User: What chemical problem does a binder face at this site on endoribonuclease YbeY from the Patescibacteria group?

Model: It has to cover exposed aliphatic and aromatic side chains on the target's strands and an adjoining helix, while accommodating nearby charges of both signs. All structures and binding effects here are computed, and none has been tested experimentally.

User: The target sequence is: MRIEFYYLPKSINLDFLKKVIGIVLREEKKIDSEINVIFLSKRQIEKLNFNYRKKQESTDVLSFKADNQFSTEDRNYLGELVVCFPYIKDNAKQFEQSLKKELASVLIHGVLHLLGYNHEIRGKDSKIMMAKQEKYLLII

The starting design, a 79-residue minibinder, is: NKSEDIMFALWLAYFRAVKSGKKFTIKSKEEAKLGKKAIDIIYKSVKEDKEQSEEFIKDAKELRDKFNEVLKEKGIKLN

Modelled complex:
């Protein structure tokens, strides 16, 4: 697997992030996948994502699936995760959850989205995604 | 309305191109306007953030410079 992290906050443990994403990719039989993880500030995400948030993704992580129509050189490239660490910190504090657990939950959710699972109410795929998220969070 | 919906996607596409060493493709003047807006938003935010990493400051500047270079090569003026 190739997981590139950009602009990672110094307080975050890189090995933990790799472990979380690695567990999801291994369990989904996608161990050869490539993902870019990009940390942006709250302001940066809000200014770029003014209307994008209305598409039912959380503001702490956004998933941008790779365009795989005609790109053969990126067959293993799943896409990007854009992570807002300040929102993750706020949510962990608000819900009295550990920061480590909240970050893991957010990353598992994002990777499942990149793999094509959908949180929308369009049937059993939503239930499958939620069950997988709970399963993988317990393994960590 | 829809122009705001694609700014994030454009910024990511340009970011990906720079990181992979690929050249930008700017398909229209309309895309160039939105792309420049997205790039300038991030560039200003990064430049004004005292806690911003040196890596991101460097990357944001590089992306803005390369985007402007492509505009000049294609003769696109946005003023």
């Amino acid at each position: 697997m190739r997981i590139e992290f950009y602009y990672l906050p110094k307080s975050i443990n890189l090995d933990f992030l790799k472990k979380v994403i690695g567990i999801v990719l291994r369990e989904e039989k996608k161990i050869d996948s490539e993902i870019n993880v990009i940390f942006l500030s709250k302001r940066q995400i809000e200014k770029l994502n003014f209307n994008y948030r209305k598409k039912q993704e959380s503001t702490d992580v956004l998933s941008f699936k790779a365009d795989n129509q005609f790109s053969t050189e990126d067959r293993n490239y799943l896409g990007e995760l854009v992570v807002c660490f300040p929102y993750i910190k706020d949510n962990a504090k608000q819900f009295e959850q550990s920061l480590k657990k909240e970050l893991a939950s957010v990353l598992i959710h994002g990777v499942l989205h990149l793999l094509g699972y959908n949180h929308e109410i369009r049937g059993k795929d939503s239930k499958i995604m939620m069950a997988k998220q709970e399963k993988y969070l317990l393994i960590i | 309305n829809k122009s705001e919906d694609i700014m994030f996607a454009l910024w990511l596409a340009y970011f990906r191109a720079v990181k992979s060493g690929k050249k930008f493709t700017i398909k229209s003047k309309e895309e160039a306007k939105l792309g420049k807006k997205a790039i300038d938003i991030i560039y200003k935010s990064v430049k004004e953030d005292k806690e911003q990493s040196e890596e991101f400051i460097k990357d944001a500047k590089e992306l803005r410079d390369k985007f402007n270079e492509v505009l000049k090569e294609k003769g696109i003026k946005l003023n």

The first round makes K19L and E55A in the binder. What happens?

Model: Binder Lys19 lies against target Tyr6, and Glu55 against target Tyr7. The predicted effect is strongly negative, with no reliable placement of the binder. Either contact may matter, but the pair cannot be separated.

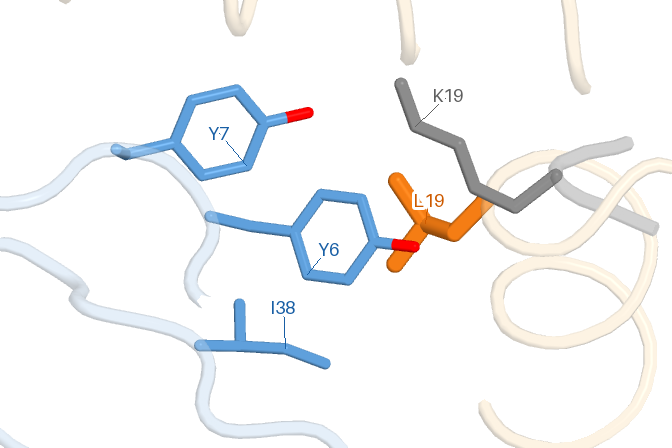
K19L is shown near target Tyr6, Tyr7 and Ile38, with the old side chain gray, the new one orange and target residues blue. The close-ups each come from a single predicted structure, whose polar contacts are dashed; the text counts only contacts that most of the models share.

User: What about F15A?

Model: Phe15, on the binder's first helix, rests on target Tyr6, Tyr7 and Ile38. This change has a large negative predicted effect and leaves the binding mode uncertain. A methyl group probably cannot fill the ring's space.

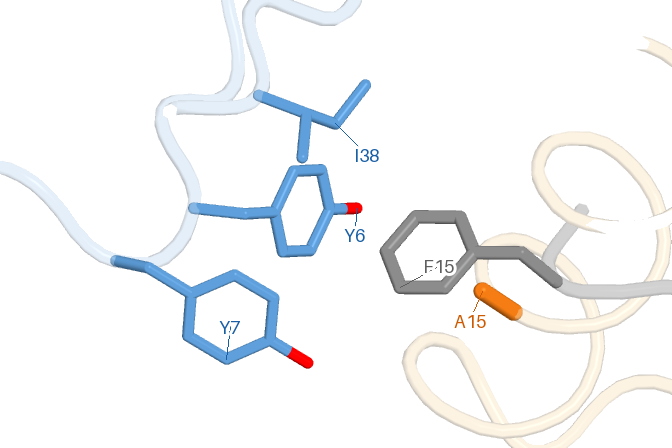
F15A is shown with target Tyr6, Tyr7 and Ile38.

User: And F15H with A17N?

Model: Phe15 has those same partners, while binder Ala17 makes no lasting contact. The predicted effect is strongly positive, and this becomes the working design. His15 keeps the packing and adds a hydrogen bond to target Tyr7, although binder Arg16 loses its salt bridge to target Glu80. A ring that also hydrogen bonds plausibly suits tyrosine, but Asn17, still out of contact, may contribute.

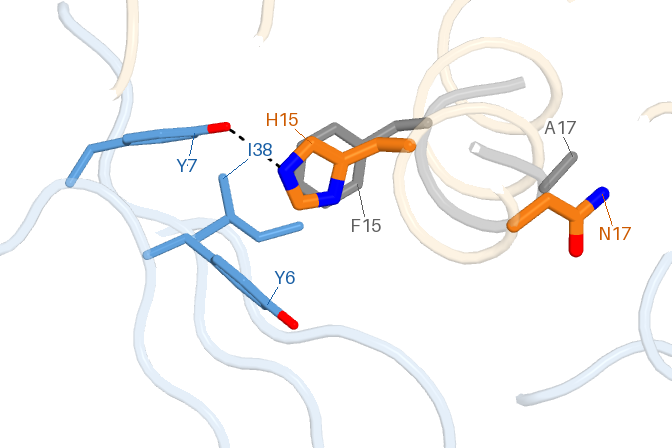
F15H and A17N are shown with target Tyr6, Tyr7 and Ile38.

User: How do E4S and S45G fare?

Model: Binder Glu4 grazes target Leu48, Phe50 and Asn51, and Ser45, on the second helix, hydrogen bonds to target Gln44. The pair is predicted to be negative. Ser4 meets target Asn49 and Phe50, while Gly45 only brushes Gln44. The lost hydrogen bond or glycine's poor helix propensity could be responsible.

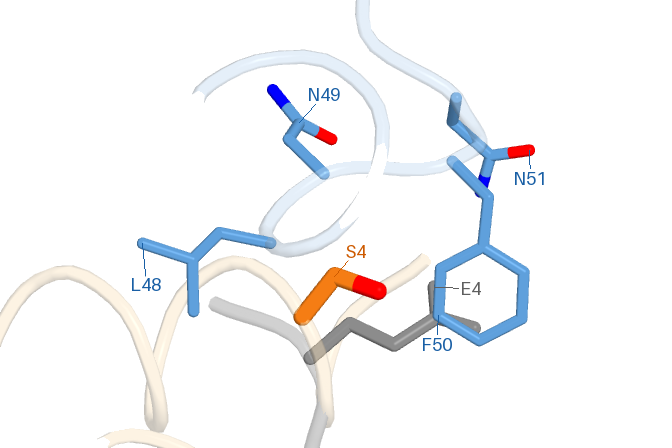
E4S is shown with target Leu48, Asn49, Phe50 and Asn51.

User: What do R16W and F56S do?

Model: Binder Arg16 pairs with target Asp74 and lies on Tyr77, and Phe56, on the third helix, covers target Tyr7 and Leu40. Their predicted effect is heavily negative. The binder shifts, with Trp16 skimming target Tyr6 and Asn36, and Ser56 retaining only Tyr7. Losing both a charge pair and hydrophobic cover is a likely cause.

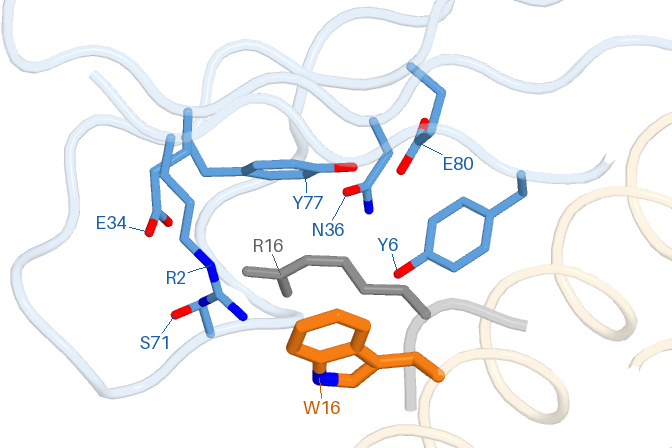
R16W is shown with target residues including Tyr6, Asn36, Tyr77 and Glu80.

User: What about S20K, F24V and S45D together?

Model: Binder Ser20 and Phe24 have no regular partner, and Ser45 bonds to target Gln44. The prediction is positive, so all three enter the working design. Asp45 keeps that bond and forms salt bridges with target Arg43 and Lys47. Lys20 pairs with target Glu34, though it also nears the like charge of Arg2, and Val24 stays out of contact. Complementary charges probably help, but no change is isolated.

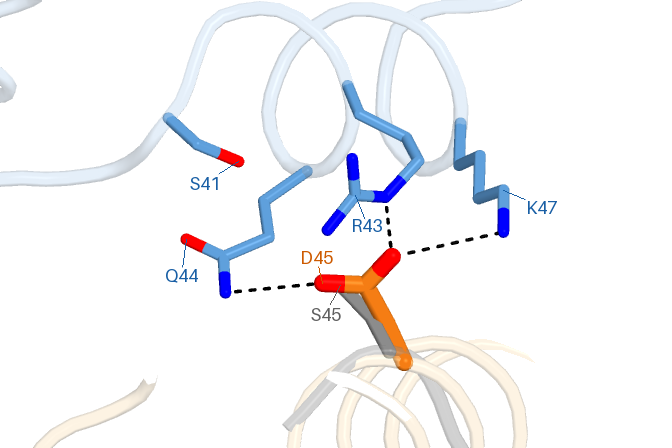
S45D is shown with target Ser41, Arg43, Gln44 and Lys47.

User: And A60L?

Model: Ala60, on the binder's third helix, has no stable target contact. The predicted effect is negative. Leu60 gains none either, while binder Arg16 switches from target Glu34 to Glu80. These contacts do not clearly explain the result.

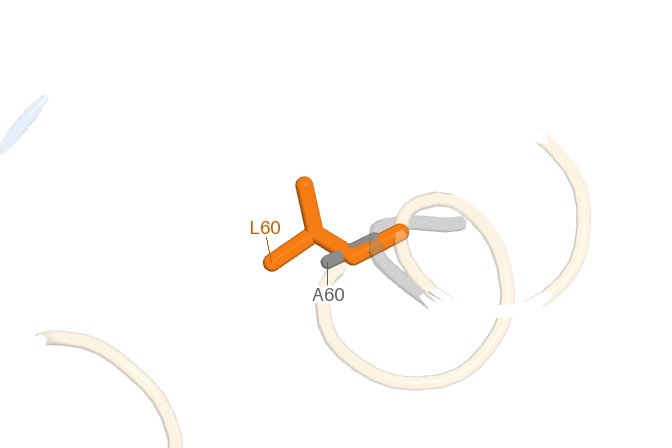
A60L is shown with no target residue close enough to draw.

User: What if K22R accompanies A60L?

Model: Lys22, in a binder loop, also lacks a steady partner. Again the predicted effect is negative. Arg22 reaches target Glu73, but binder Asp45 and Gln52 lose hydrogen bonds to target Gln44. Leu60 remains out of contact and, given the previous round, may account for the decline.

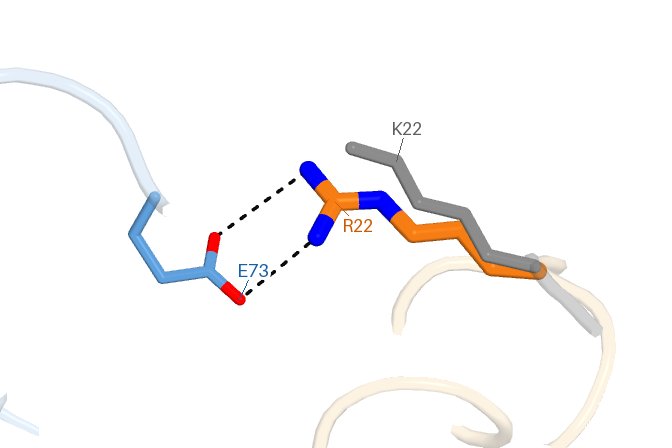
K22R is shown with target Glu73.

User: How about E4S with V46A?

Model: Binder Glu4 brushes target Leu48, and Val46 brushes target Gln44. The prediction comes out negative. Ser4 settles against target Asn49, Ala46 still grazes Gln44, and binder Arg16 loses target Glu34. Both rounds containing Ser4 are unfavorable, but neither tests it alone.

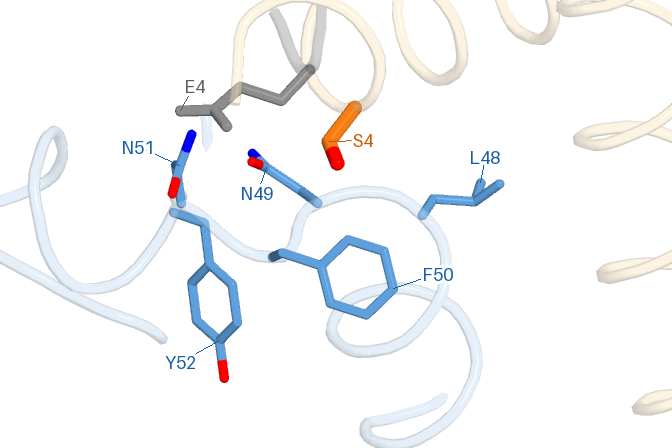
E4S is shown with target Leu48, Asn49, Phe50, Asn51 and Tyr52.

User: What follows from A9L and W11N?

Model: Binder Ala9 sits against target Phe70, and Trp11 lightly touches target Ile38 and Leu40. A large negative effect is predicted, with no dependable arrangement of the complex. Leucine may crowd the interface, or asparagine may leave a hydrophobic gap.

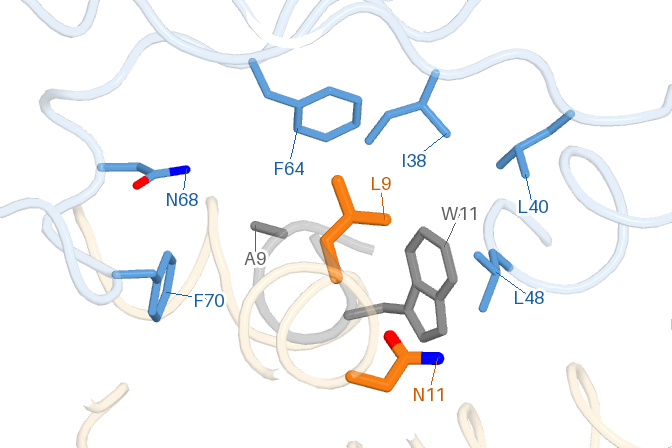
A9L and W11N, laid onto the earlier design's pose, are shown with target residues including Ile38, Leu40 and Phe70.

User: And K22R alone?

Model: Binder Lys22 still has no lasting contact. The predicted effect is neutral, so the working design stands. Arg22 forms salt bridges with target Glu73 and Asp74, while binder Ala9 and Leu10 lose target Phe70. These may cancel, or exposed charge pairs may be worth little.

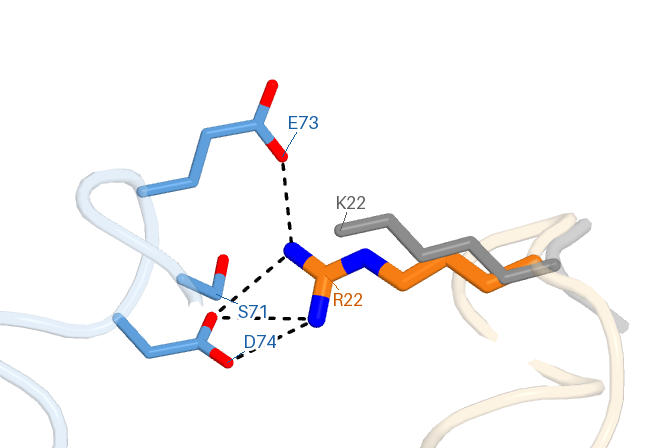
K22R is shown with target Ser71, Glu73 and Asp74.

User: What about A38G, I42R and D59N?

Model: Binder Ala38 grazes target Leu48, Ile42 lies on target Gln44 and Leu48, and Asp59 hydrogen bonds to target Tyr7. Together they have a sharply negative predicted effect, and no convincing complex emerges. Arginine may suit this hydrophobic spot beside a basic helix poorly, though the other changes could also be responsible.

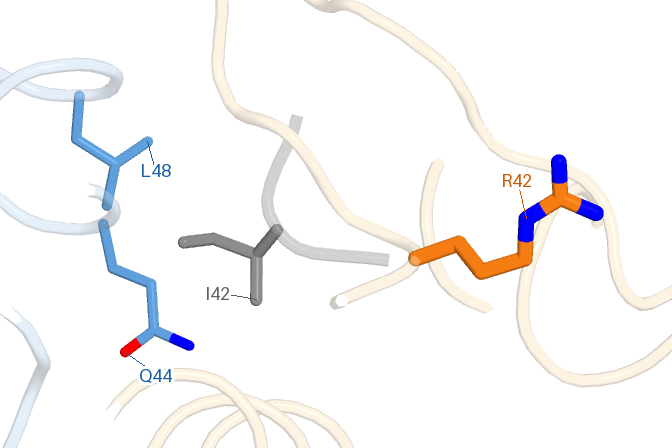
I42R, laid onto the earlier design's pose, is shown with target Gln44 and Leu48.

User: And D5F, A38V and E55M?

Model: Binder Asp5 now has no regular partner, Ala38 skims target Leu48, and Glu55 rests on target Tyr7. The prediction is strongly negative, leaving the binder's position unresolved. Extra bulk at position 5 or 38 might not fit, and both rounds that replace Glu55 fare badly, without isolating it.

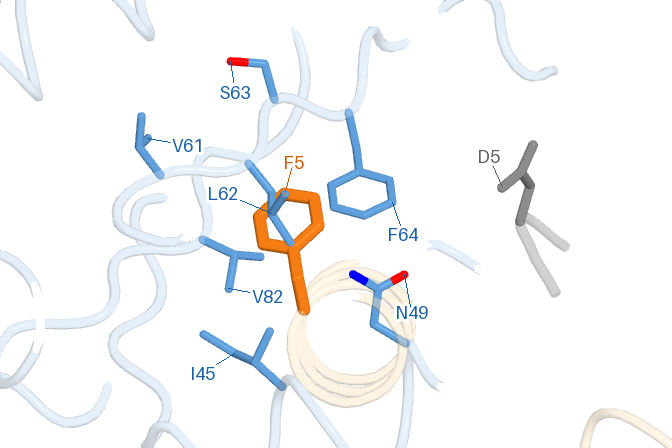
D5F, laid onto the earlier design's pose, is shown with target residues including Ile45, Asn49, Leu62 and Phe64.

User: What does Y14F do?

Model: Binder Tyr14 makes no sustained target contact. The predicted effect is negligible, and the change is not kept. Phe14 makes none either, and although some contacts elsewhere rearrange, the hydroxyl appears dispensable.

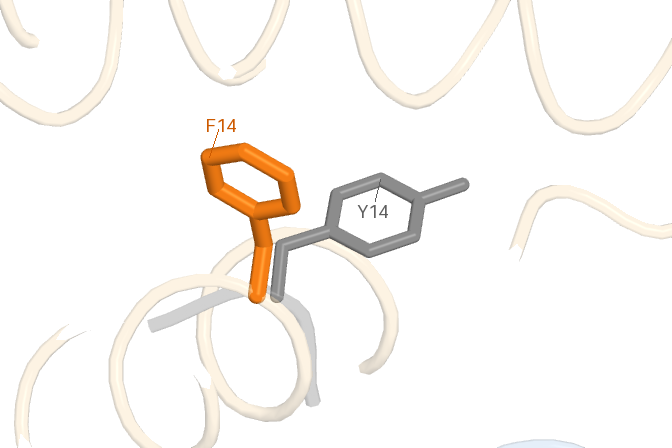
Y14F is shown with no target residue close enough to draw.

User: And V46A by itself?

Model: Binder Val46 only brushes target Gln44. The predicted effect is negative. Ala46 touches it just as lightly and binder Phe56 gains contact with it, but Asp45 loses its hydrogen bond there. Valine may help position its neighbor, and its removal could explain the earlier result with E4S.

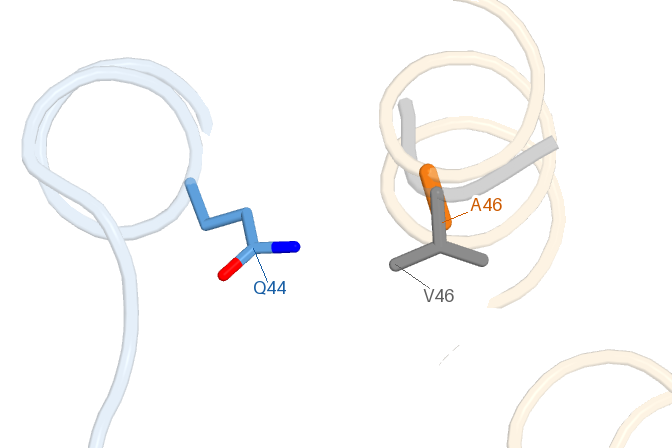
V46A is shown with target Gln44.

User: How does A13I fare?

Model: Binder Ala13 skims target Phe70 and Ser71. Here the prediction is negative. Ile13 only grazes Phe70, while binder Ala9 loses Phe70, Arg16 loses target Glu34 and Gln52 loses target Gln44. The branched side chain may disturb how the helix sits.

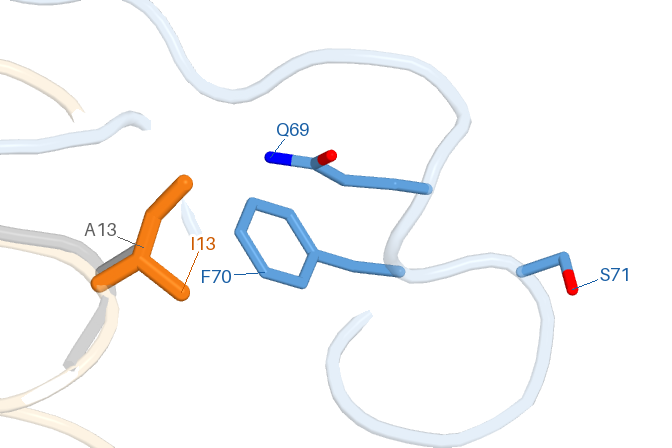
A13I is shown with target Gln69, Phe70 and Ser71.

User: What about K20Y with K22A?

Model: Binder Lys20 pairs with target Glu34 near Arg2, and Lys22 has no fixed partner. The predicted effect is large and negative, with no trustworthy binding mode. Removing positive charge near the target's acidic residues is a plausible cause.

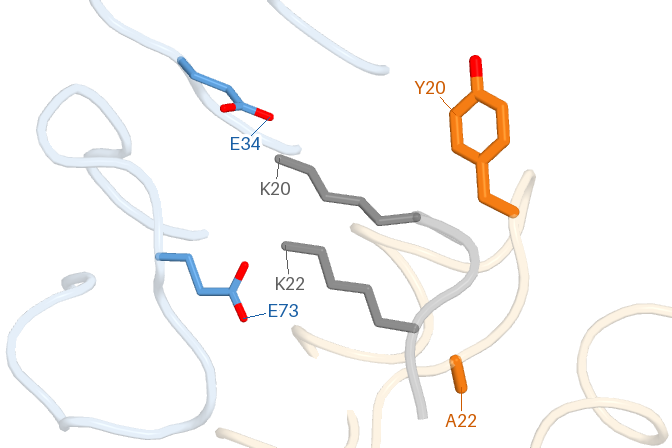
K20Y and K22A, laid onto the earlier design's pose, are shown with target Glu34 and Glu73.

User: And F8M?

Model: Binder Phe8 nestles among target Leu40, Ile45, Leu48, Asn49, Leu62, Phe64 and Val82. The predicted effect is positive, and Met8 joins the working design. It gives up Asn49 and Leu62 but gains a backbone hydrogen bond with Leu48. Binder Ala9 now meets target Phe64, and Leu12 meets target Ile38. Flexible methionine probably lets the helix seat better.

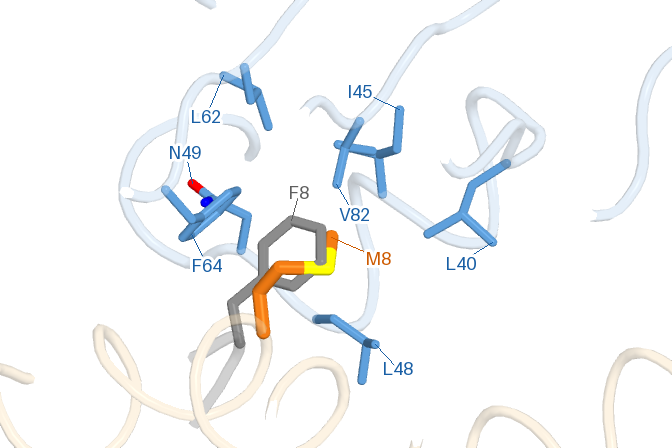
F8M is shown with target Leu40, Ile45, Leu48, Asn49, Leu62, Phe64 and Val82.

User: What do H15G and D45R do?

Model: Binder His15 touches target Tyr6 and hydrogen bonds to Tyr7, while Asp45 engages target Arg43, Gln44 and Lys47. The predicted effect is severely negative, and the binder has no well-defined placement. Losing the ring echoes F15A, and arginine would likely repel the basic residues, so either could suffice.

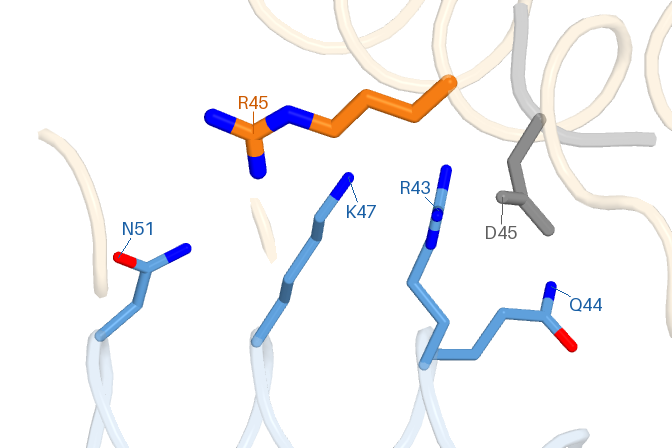
D45R is shown with target Arg43, Gln44, Lys47 and Asn51.

User: Which design is best overall, and what does this target want?

Model: The best carries F8M, F15H, A17N, S20K, F24V and S45D, and is predicted to bind far better than the start, with a confidently modeled interface.

Its sequence is: NKSEDIMMALWLAYHRNVKKGKKVTIKSKEEAKLGKKAIDIIYKDVKEDKEQSEEFIKDAKELRDKFNEVLKEKGIKLN

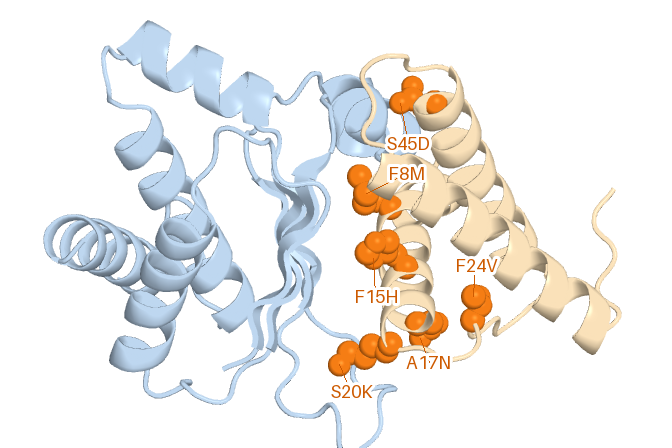
The final complex is shown with the target pale blue, the binder pale orange and side chains that differ from the start as orange spheres.

The predictions favor a hydrophobic center, with flexible binder Met8 and neighboring Leu12 covering the patch around target Phe64 and Val82, and Ile41 and Ile42 against target Leu48. Target Tyr6 and Tyr7 appear to want a ring at binder position 15, with hydrogen-bonding histidine in the best design, supported by binder Lys19, Glu55, Phe56 and Asp59.

At the edges, they favor an acid at binder position 45, facing target Arg43 and Lys47, and basic residues at 16 and 20, facing target Glu34 and Asp74, though this evidence comes from combined changes. They disfavor shrinking binder positions 15 or 46, enlarging Ala13 or Ala60, and removing or reversing those matched charges.